Designing a minibinder against an aldehyde-activating protein

A loop tryptophan offered the largest aromatic surface at this site on an aldehyde-activating protein from Actinomycetota, alongside hydrophobic strand residues and several charged side chains. All structures and binding changes here were computed from predicted interfaces, not measured.

Target sequence: MAMSGRCLCGQVTYSITGDLLRTAVCHCDHCQRQGGGAFSVNLVTAGENFSHTGTMKMYGDPGDDPSGTVHVERHFCGNCGSPIISIPTGRREIVIVKSGTLNDKSSVSPDVEVWCESKQSWVVMPELEVSKERE

Starting binder, 73 residues: GRKRLTPENPPLDVLLFFILGIDMGLYYRLKAVANGEVDDPAERRAAIEEFREKMRRNPGNPALEEFYREYLQ

The predicted pose of the binder on its target:
């Protein structure tokens, strides 16, 4: 089953084939700042299953590493700013796609929630699949 | 007995927690602890205590509790 998406202006388009490894909600400060919303919804896929057309720009995010070593590459459309993917520099075979860029969002079903210490106080999440099915 | 973490075997859900939260520094410290690479007991305690605080702040994330039991005890 293939999924497809695009940035806001349409200059970047992409496809995802095969199954997702996870769908994760992240509340961290960097996800909030990059996306401009309360959290990100992340489609975790094997990079071999992701392809795109159009040029993305990249911000190298060192997180809290004082050495400045980049741990996550955050790729976005240079024209409209839409965040598209993140690539962990320590596991480049993983591509993390921002679900808000999907053409059809109806099948998005988060299965894990991370970094809850930064969750905005008004946000209430349903019981997630990982919480129900693990253990 | 604690399991060993290698570059090839981190549990995906735990790795995603650190990647998405962009706290790879703590992850690498915990990896070194799990692998018996940290001889200083104070360093081990500090890394483990920081992780236990993450567990307390993320009570709905069972992968963190599983990681603690399997790799850090």
């Amino acid at each position: 089953m293939a999924m497809s998406g695009r940035c806001l202006c349409g200059q970047v388009t992409y496809s995802i084939t095969g199954d997702l490894l996870r769908t994760a909600v992240c509340h961290c400060d960097h996800c909030q700042r990059q996306g401009g919303g309360a959290f990100s919804v992340n489609l975790v896929t094997a990079g071999e299953n992701f392809s795109h057309t159009g040029t993305m720009k990249m911000y190298g995010d060192p997180g809290d590493d004082p050495s400045g070593t980049v741990h996550v590459e955050r790729h976005f459309c240079g024209n409209c700013g839409s965040p598209i993917i993140s690539i962990p520099t320590g596991r480049r075979e993983i591509v993390i796609v921002k679900s808000g860029t999907l053409n059809d969002k109806s099948s998005v079903s988060p299965d894990v929630e991370v970094w809850c210490e930064s969750k905005q106080s008004w946000v209430v999440m349903p019981e997630l699949e990982v919480s129900k099915e693990r253990e | 007995g604690r399991k060993r973490l290698t570059p090839e075997n981190p549990p995906l859900d735990v790795l995603l927690f650190f990647i998405l939260g962009i706290d790879m520094g703590l992850y690498y410290r915990l990896k070194a602890v799990a692998n018996g690479e940290v001889d200083d007991p104070a360093e081990r305690r500090a890394a483990i205590e920081e992780f236990r605080e993450k567990m307390r702040r993320n009570p709905g994330n069972p992968a963190l509790e599983e990681f603690y039991r399997e790799y850090l005890q």

At the start, binder Phe17, Asp23, Lys54 and Asn58 surrounded that tryptophan, target Trp115, while leucines on the binder's first helix lay against the target's strands. Each variant carried mutations in the best binder so far, called the reference.

(1) Leu15Lys with Asp40Ser decreased the binder's predicted affinity. Binder Leu15 had rested against target Arg91, whereas loop residue Asp40 had no steady partner. The variant could not be placed reliably, so a cost from replacing that hydrophobic contact with a charge was only an inference. The starting design remained the reference.

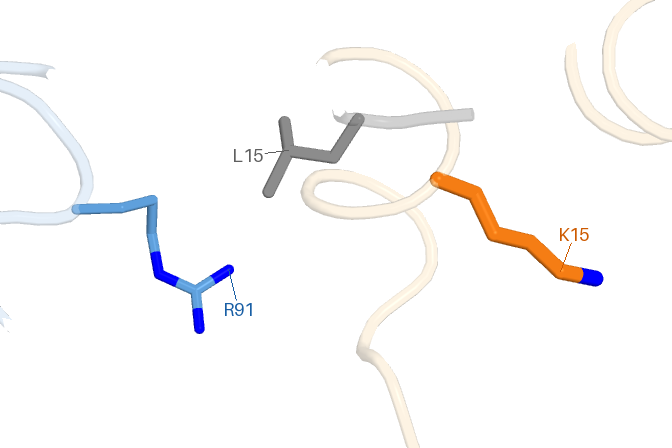
Leu15Lys beside target Arg91, with the old side chain gray, the new one orange and the target's residues blue. Dashes in these pictures mark polar contacts in a single prediction; the text follows the consensus of the predictions, so the two can differ.

(2) When Met24Glu, Arg57Phe and Asn61Asp were modeled, the complex was greatly destabilized, and the set was dropped. Binder Met24 had touched target His71, Arg57 had leaned on target Glu117, and Asn61 had grazed target Glu113 and Val114. No dependable binding mode emerged. A new carboxylate near Glu113 may have been repelled, but no mutation was isolated.

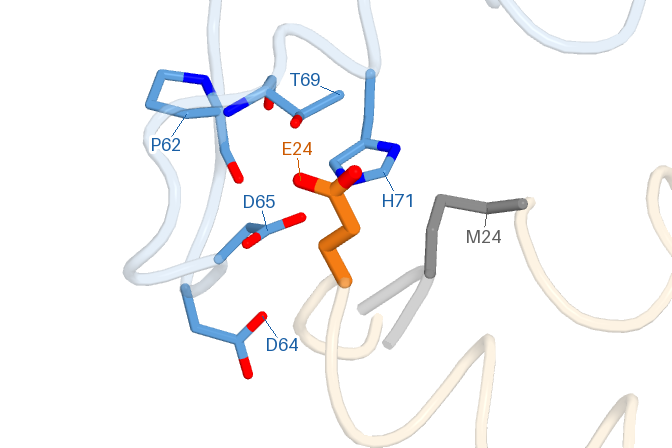
Met24Glu overlaid on the earlier pose, near target Asp64, Asp65 and His71.

(3) The Asp23His and Asn58Ile substitutions were roughly neutral for predicted affinity, leaving the reference in place. Binder His23 still met target Trp115, but Ile58 gave up asparagine's hydrogen bonds to target Glu117 and the backbone of Trp115 and Cys116. New bonds from the binder backbone to target Asp64 may have compensated.

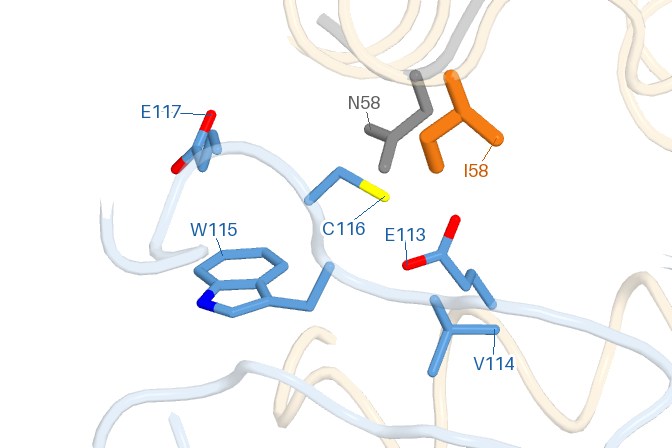
Asn58Ile beside the target stretch from Glu113 to Glu117.

(4) Following Leu20Gln, Ile22Gly and Glu66Arg, the binder was predicted to bind more strongly and became the reference. The pose shifted. Binder Gln20 kept leucine's contact with target Ile96, left Cys26, Asn42 and Val114 for Val72, and hydrogen-bonded through its backbone to Arg74. Binder Gly22 traded side-chain packing for a backbone bond to target Asp64, perhaps helped by glycine's flexibility. Arg66 had no steady partner, and the credit belonged to the set.

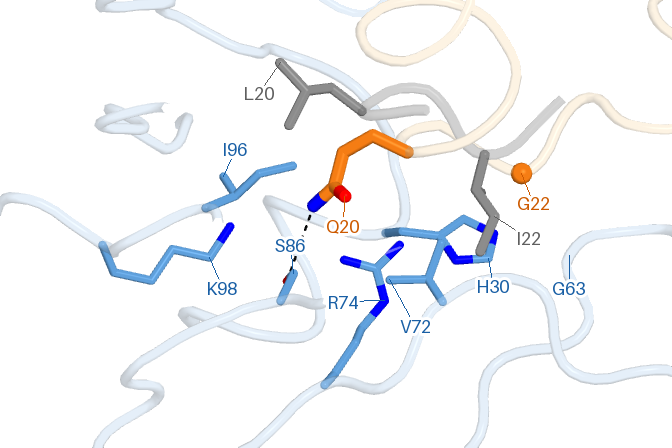
Leu20Gln and Ile22Gly among target His30, Val72, Arg74 and Ile96.

(5) In silico, the affinity of the Pro7Ser, Gly21Ala variant declined sharply, and the reference stood. Binder Pro7 had made no lasting contact, while Gly21, ending the first helix, had only brushed target Cys28, His30 and Trp115. Without a trustworthy pose, the contacts offered no explanation.

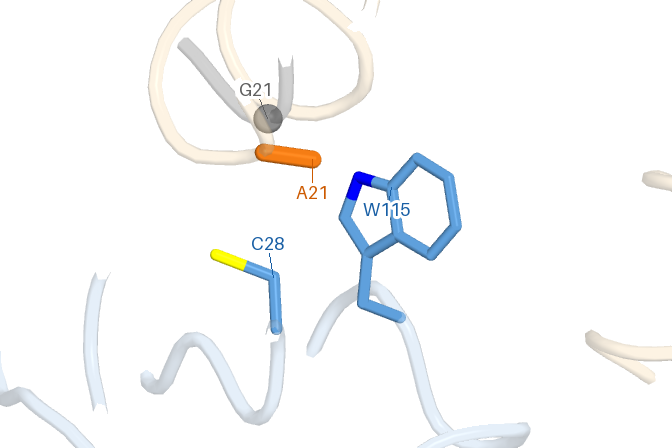
Gly21Ala near target Cys28 and Trp115.

(6) The variant combining Pro7Ser, Gly21Ala and Phe51Tyr was judged worse than the reference in predicted binding and was set aside. The methyl of binder Ala21 reached target Cys28 and Trp115, while Ser7 and Tyr51 found no steady partners. A backbone hydrogen bond between binder Arg57 and target Glu117 disappeared, possibly outweighing the added packing.

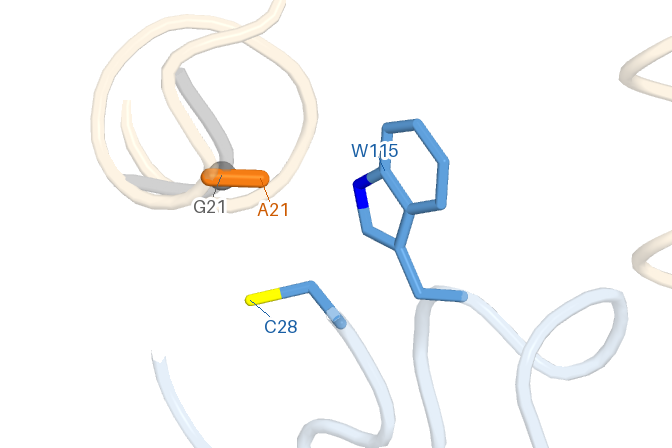
Gly21Ala with target Cys28 and Trp115.

(7) Pro10Gln with Leu15Val greatly decreased the computed affinity, and neither was kept. Binder Pro10 and Leu15 had both lain against target Arg91, with Leu15 also reaching Pro88. The variant had no convincing placement. Valine is shorter than leucine and less suited to helices, which may have contributed.

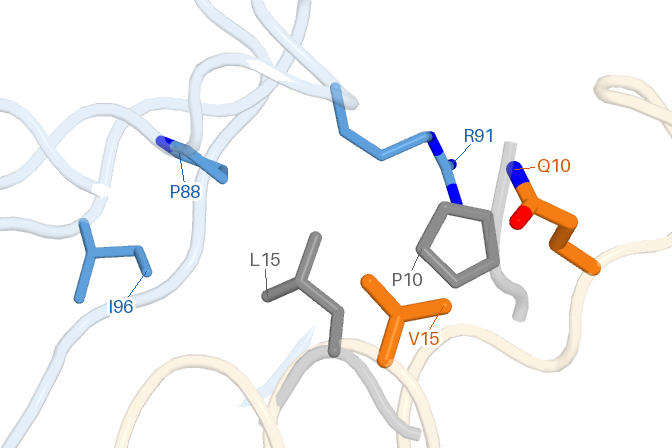
Leu15Val and Pro10Gln near target Pro88, Arg91 and Ile96.

(8) When Pro10Ile and Asn61Met were modeled, the complex was greatly stabilized, giving a new reference. Binder Met61 settled onto target Val114, which asparagine had scarcely reached, plausibly a better match for this hydrophobic strand residue. Binder Ile10 lost proline's packing on target Arg91 but kept the backbone hydrogen bond, and Pro7 added another. Binder Leu12 and Leu16 also gained contacts with target Ile94 and Pro88, respectively. Either mutation could have driven the gain.

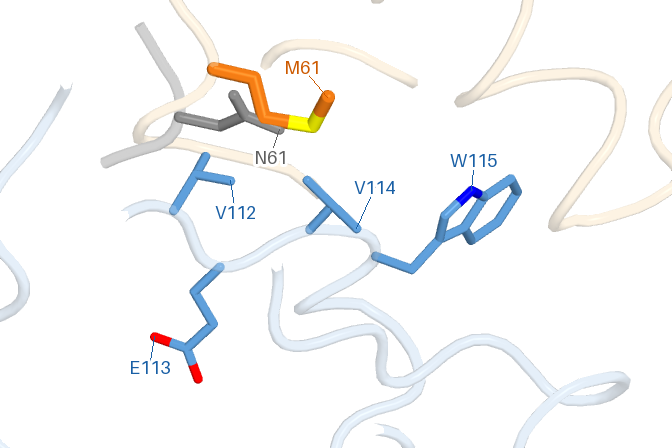
Asn61Met beside target Val112, Glu113, Val114 and Trp115.

(9) The Pro7Ser and Gly21Ala substitutions, made on this reference, enhanced predicted affinity and were carried forward. Binder Ser7 preserved the backbone bond to target Arg91, Ala21 fitted against target Cys28 and Trp115, and Leu16 gained target Val44 and Ile96. The same pair had fared much worse in variant 5, so its value apparently depended on Ile10, Met61 or both.

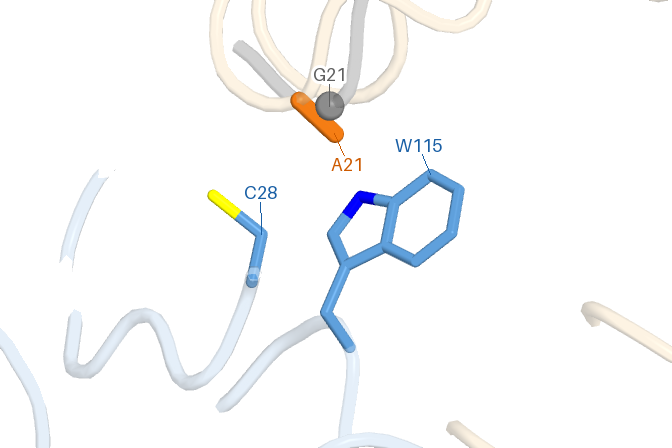
Gly21Ala alongside target Cys28 and Trp115.

(10) Following Gln20Met and Asn58His, the binder was expected to bind far more weakly, so the reference held. Binder Met20 added packing against target Val72, Pro88 and Ile96. His58 kept the bonds to the target backbone but lost the one to Glu117. Meanwhile, binder Ser7, Leu12 and Leu16 each lost a contact, suggesting that local packing came at the expense of the wider fit.

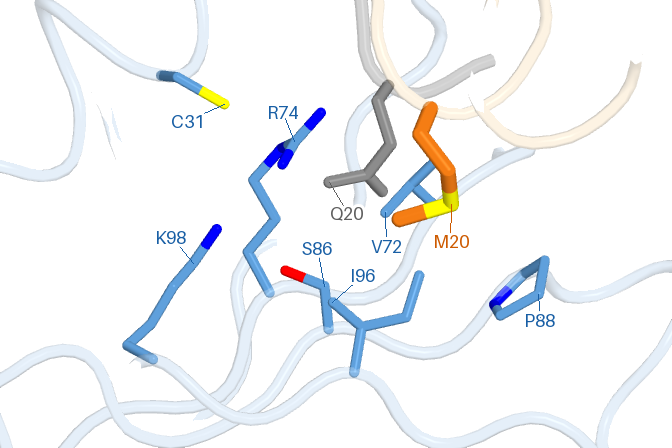
Gln20Met among target Val72, Arg74, Pro88 and Ile96.

(11) In silico, affinity with Ser7Pro, Ala21Ser and Arg66Glu declined, and the variant was discarded. Binder Pro7 still bonded to target Arg91, and position 66 still lacked a steady partner. Binder Ser21 retained alanine's contacts and added a backbone bond to target His30. These contacts did not explain the decline.

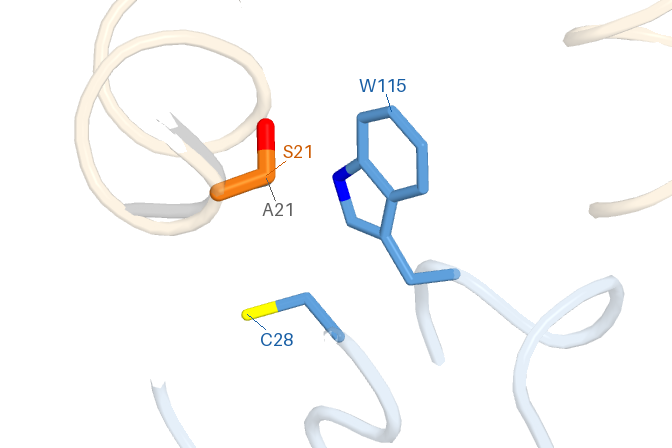
Ala21Ser beside target Cys28 and Trp115.

(12) The Asp13Tyr, Met61Arg variant was judged far worse in predicted binding and was not retained. Binder Tyr13 abandoned aspartate's salt bridge with target Arg22 and lay on Val112 and Val114. Binder Arg61 left those same valines for a salt bridge with target Glu113. The new pairings apparently failed to replace the old, and binder Ser7, Leu12 and Leu16 again lost contacts.

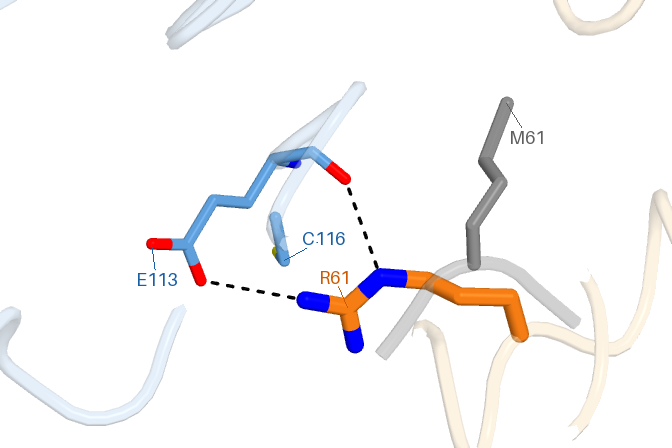
Met61Arg near target Glu113 and Cys116, with the old binder overlaid on the new pose.

(13) Phe17Leu, Gln20Lys and Glu70Lys together sharply decreased predicted affinity and were dropped. Binder Phe17 had covered target Val114 and Trp115, Gln20 had bonded through its backbone to target Arg74, and Glu70 had no regular contact. No reliable complex was obtained. Losing the aromatic ring and placing positive charge near Arg74 were both plausible costs.

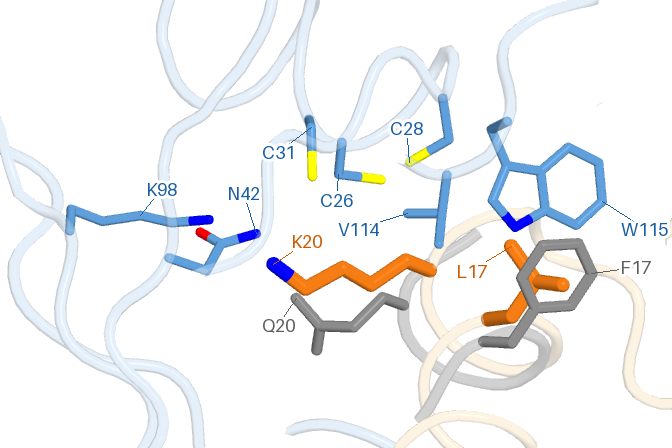
Gln20Lys and Phe17Leu overlaid on the earlier pose, near target Asn42, Lys98, Val114 and Trp115.

(14) When Asp23Lys, Lys54Met and Arg66Tyr were modeled, the complex was strongly destabilized, and the reference stayed. Binder Lys23 removed a like-charge pairing with target Asp64, but Met54 forfeited the salt bridge to target Glu117. Both still touched Trp115, while Tyr66 had no steady partner. The missing bridge may have mattered, as may the lost bond from binder Ile10 to target Arg91.

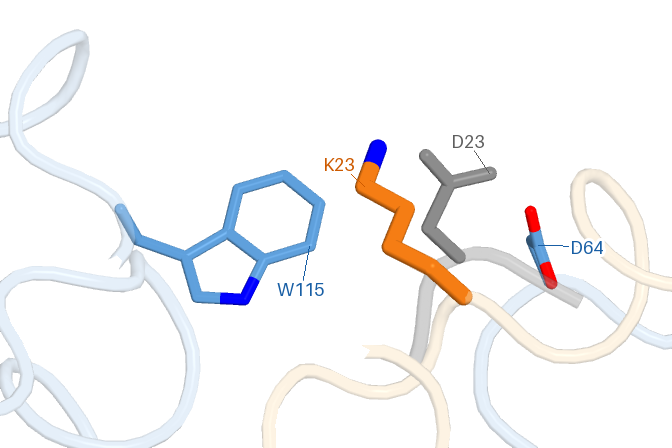
Asp23Lys with target Asp64 and Trp115.

(15) The Phe17Gln and Ala21Gly substitutions greatly reduced computed affinity and were not adopted. Binder Gln17 touched and hydrogen-bonded to target Trp115 but no longer covered Val114. Binder Gly21 gained a backbone bond to target His30 while losing the packing on Cys28 and Trp115. Added polar contacts seemed a poor exchange for nonpolar coverage.

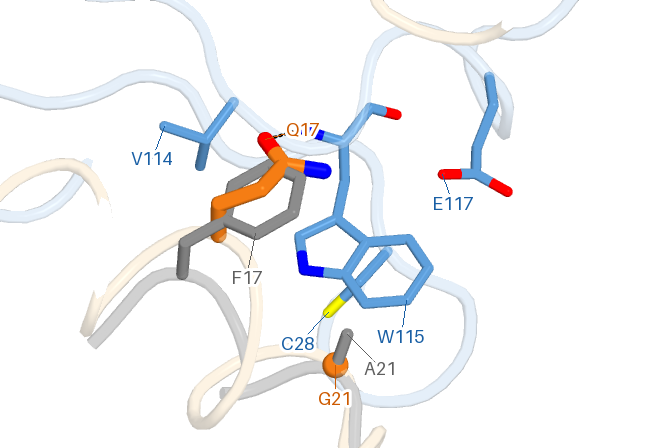
Phe17Gln and Ala21Gly near target Cys28, Val114, Trp115 and Glu117.

(16) Following Ser7Asp, Ile10Gly and Leu15Tyr, the binder was predicted to bind about as strongly as before, and the reference was kept. Binder positions 7 and 10 still held target Arg91 through their backbones, which could explain their tolerance here. Binder Tyr15 extended onto target Pro88 and Gly90, bonding to the latter's backbone, while Met61 lost touch with target Val112.

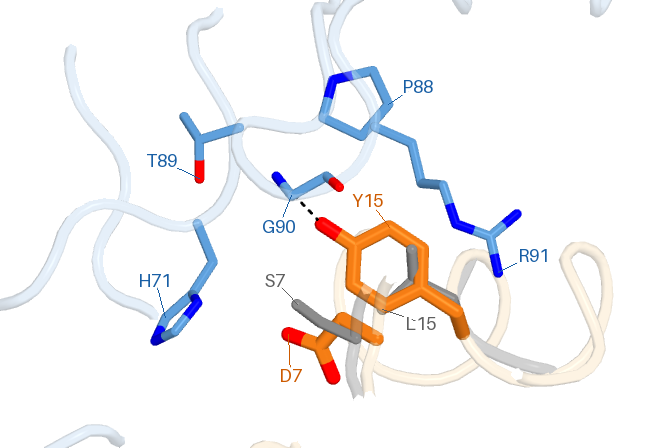
Leu15Tyr and Ser7Asp near target Pro88, Gly90 and Arg91.

(17) In silico, affinity with Leu15Glu and Arg66Ala declined relative to the reference, which remained in place. Binder Glu15 formed a salt bridge with target Arg91, but Ser7 lost its backbone bond to that arginine and Ile19 left target His71. Ala66 had no steady partner. A charge at position 15 may have disturbed how the binder held Arg91.

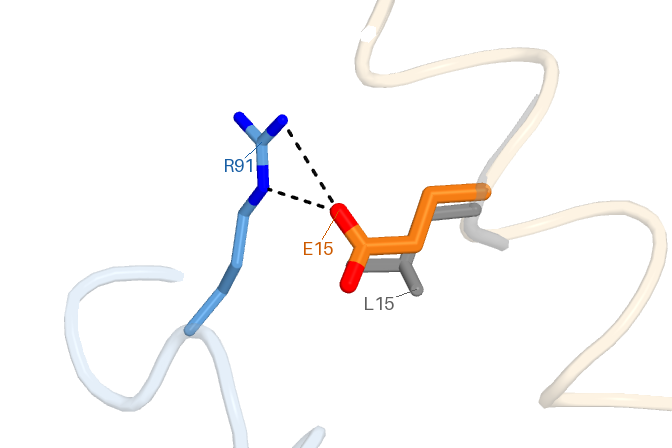
Leu15Glu beside target Arg91.

The best design overall was variant 9, which had a confidently modeled interface and far better predicted binding than the start. It carried Pro7Ser, Pro10Ile, Leu20Gln, Gly21Ala, Ile22Gly, Asn61Met and Glu66Arg.

Final sequence: GRKRLTSENIPLDVLLFFIQAGDMGLYYRLKAVANGEVDDPAERRAAIEEFREKMRRNPGMPALERFYREYLQ

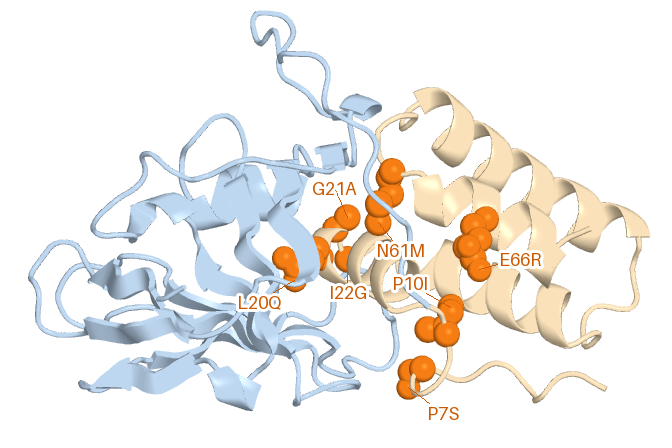
The final complex, with the target pale blue, the binder pale orange and side chains differing from the start as orange spheres.

Because mutations came in groups, this target's preferences at single positions remained inferences. The predictions favored nonpolar cover over target Val112, Val114 and Trp115, supplied by an aromatic residue at binder position 17, methionine at 61 and, once Ile10 and Met61 were present, alanine at 21. Binder Leu12, Leu16 and Ile19 provided hydrophobic packing on the strands, while position 15 suited a sizeable uncharged side chain, leucine or tyrosine.

Around this core, the predictions favored backbone hydrogen bonds from binder positions 7, 8 and 10 to target Arg91, from Gln20 to target Arg74, and from Gly22 to target Asp64. They also favored keeping acidic binder Asp13 opposite target Arg22 and basic Lys54 opposite target Glu117. They disfavored variants that put charge at binder positions 15, 20, 24 or 61, removed the ring at 17, or gained local contacts while loosening the backbone's hold on target Arg91.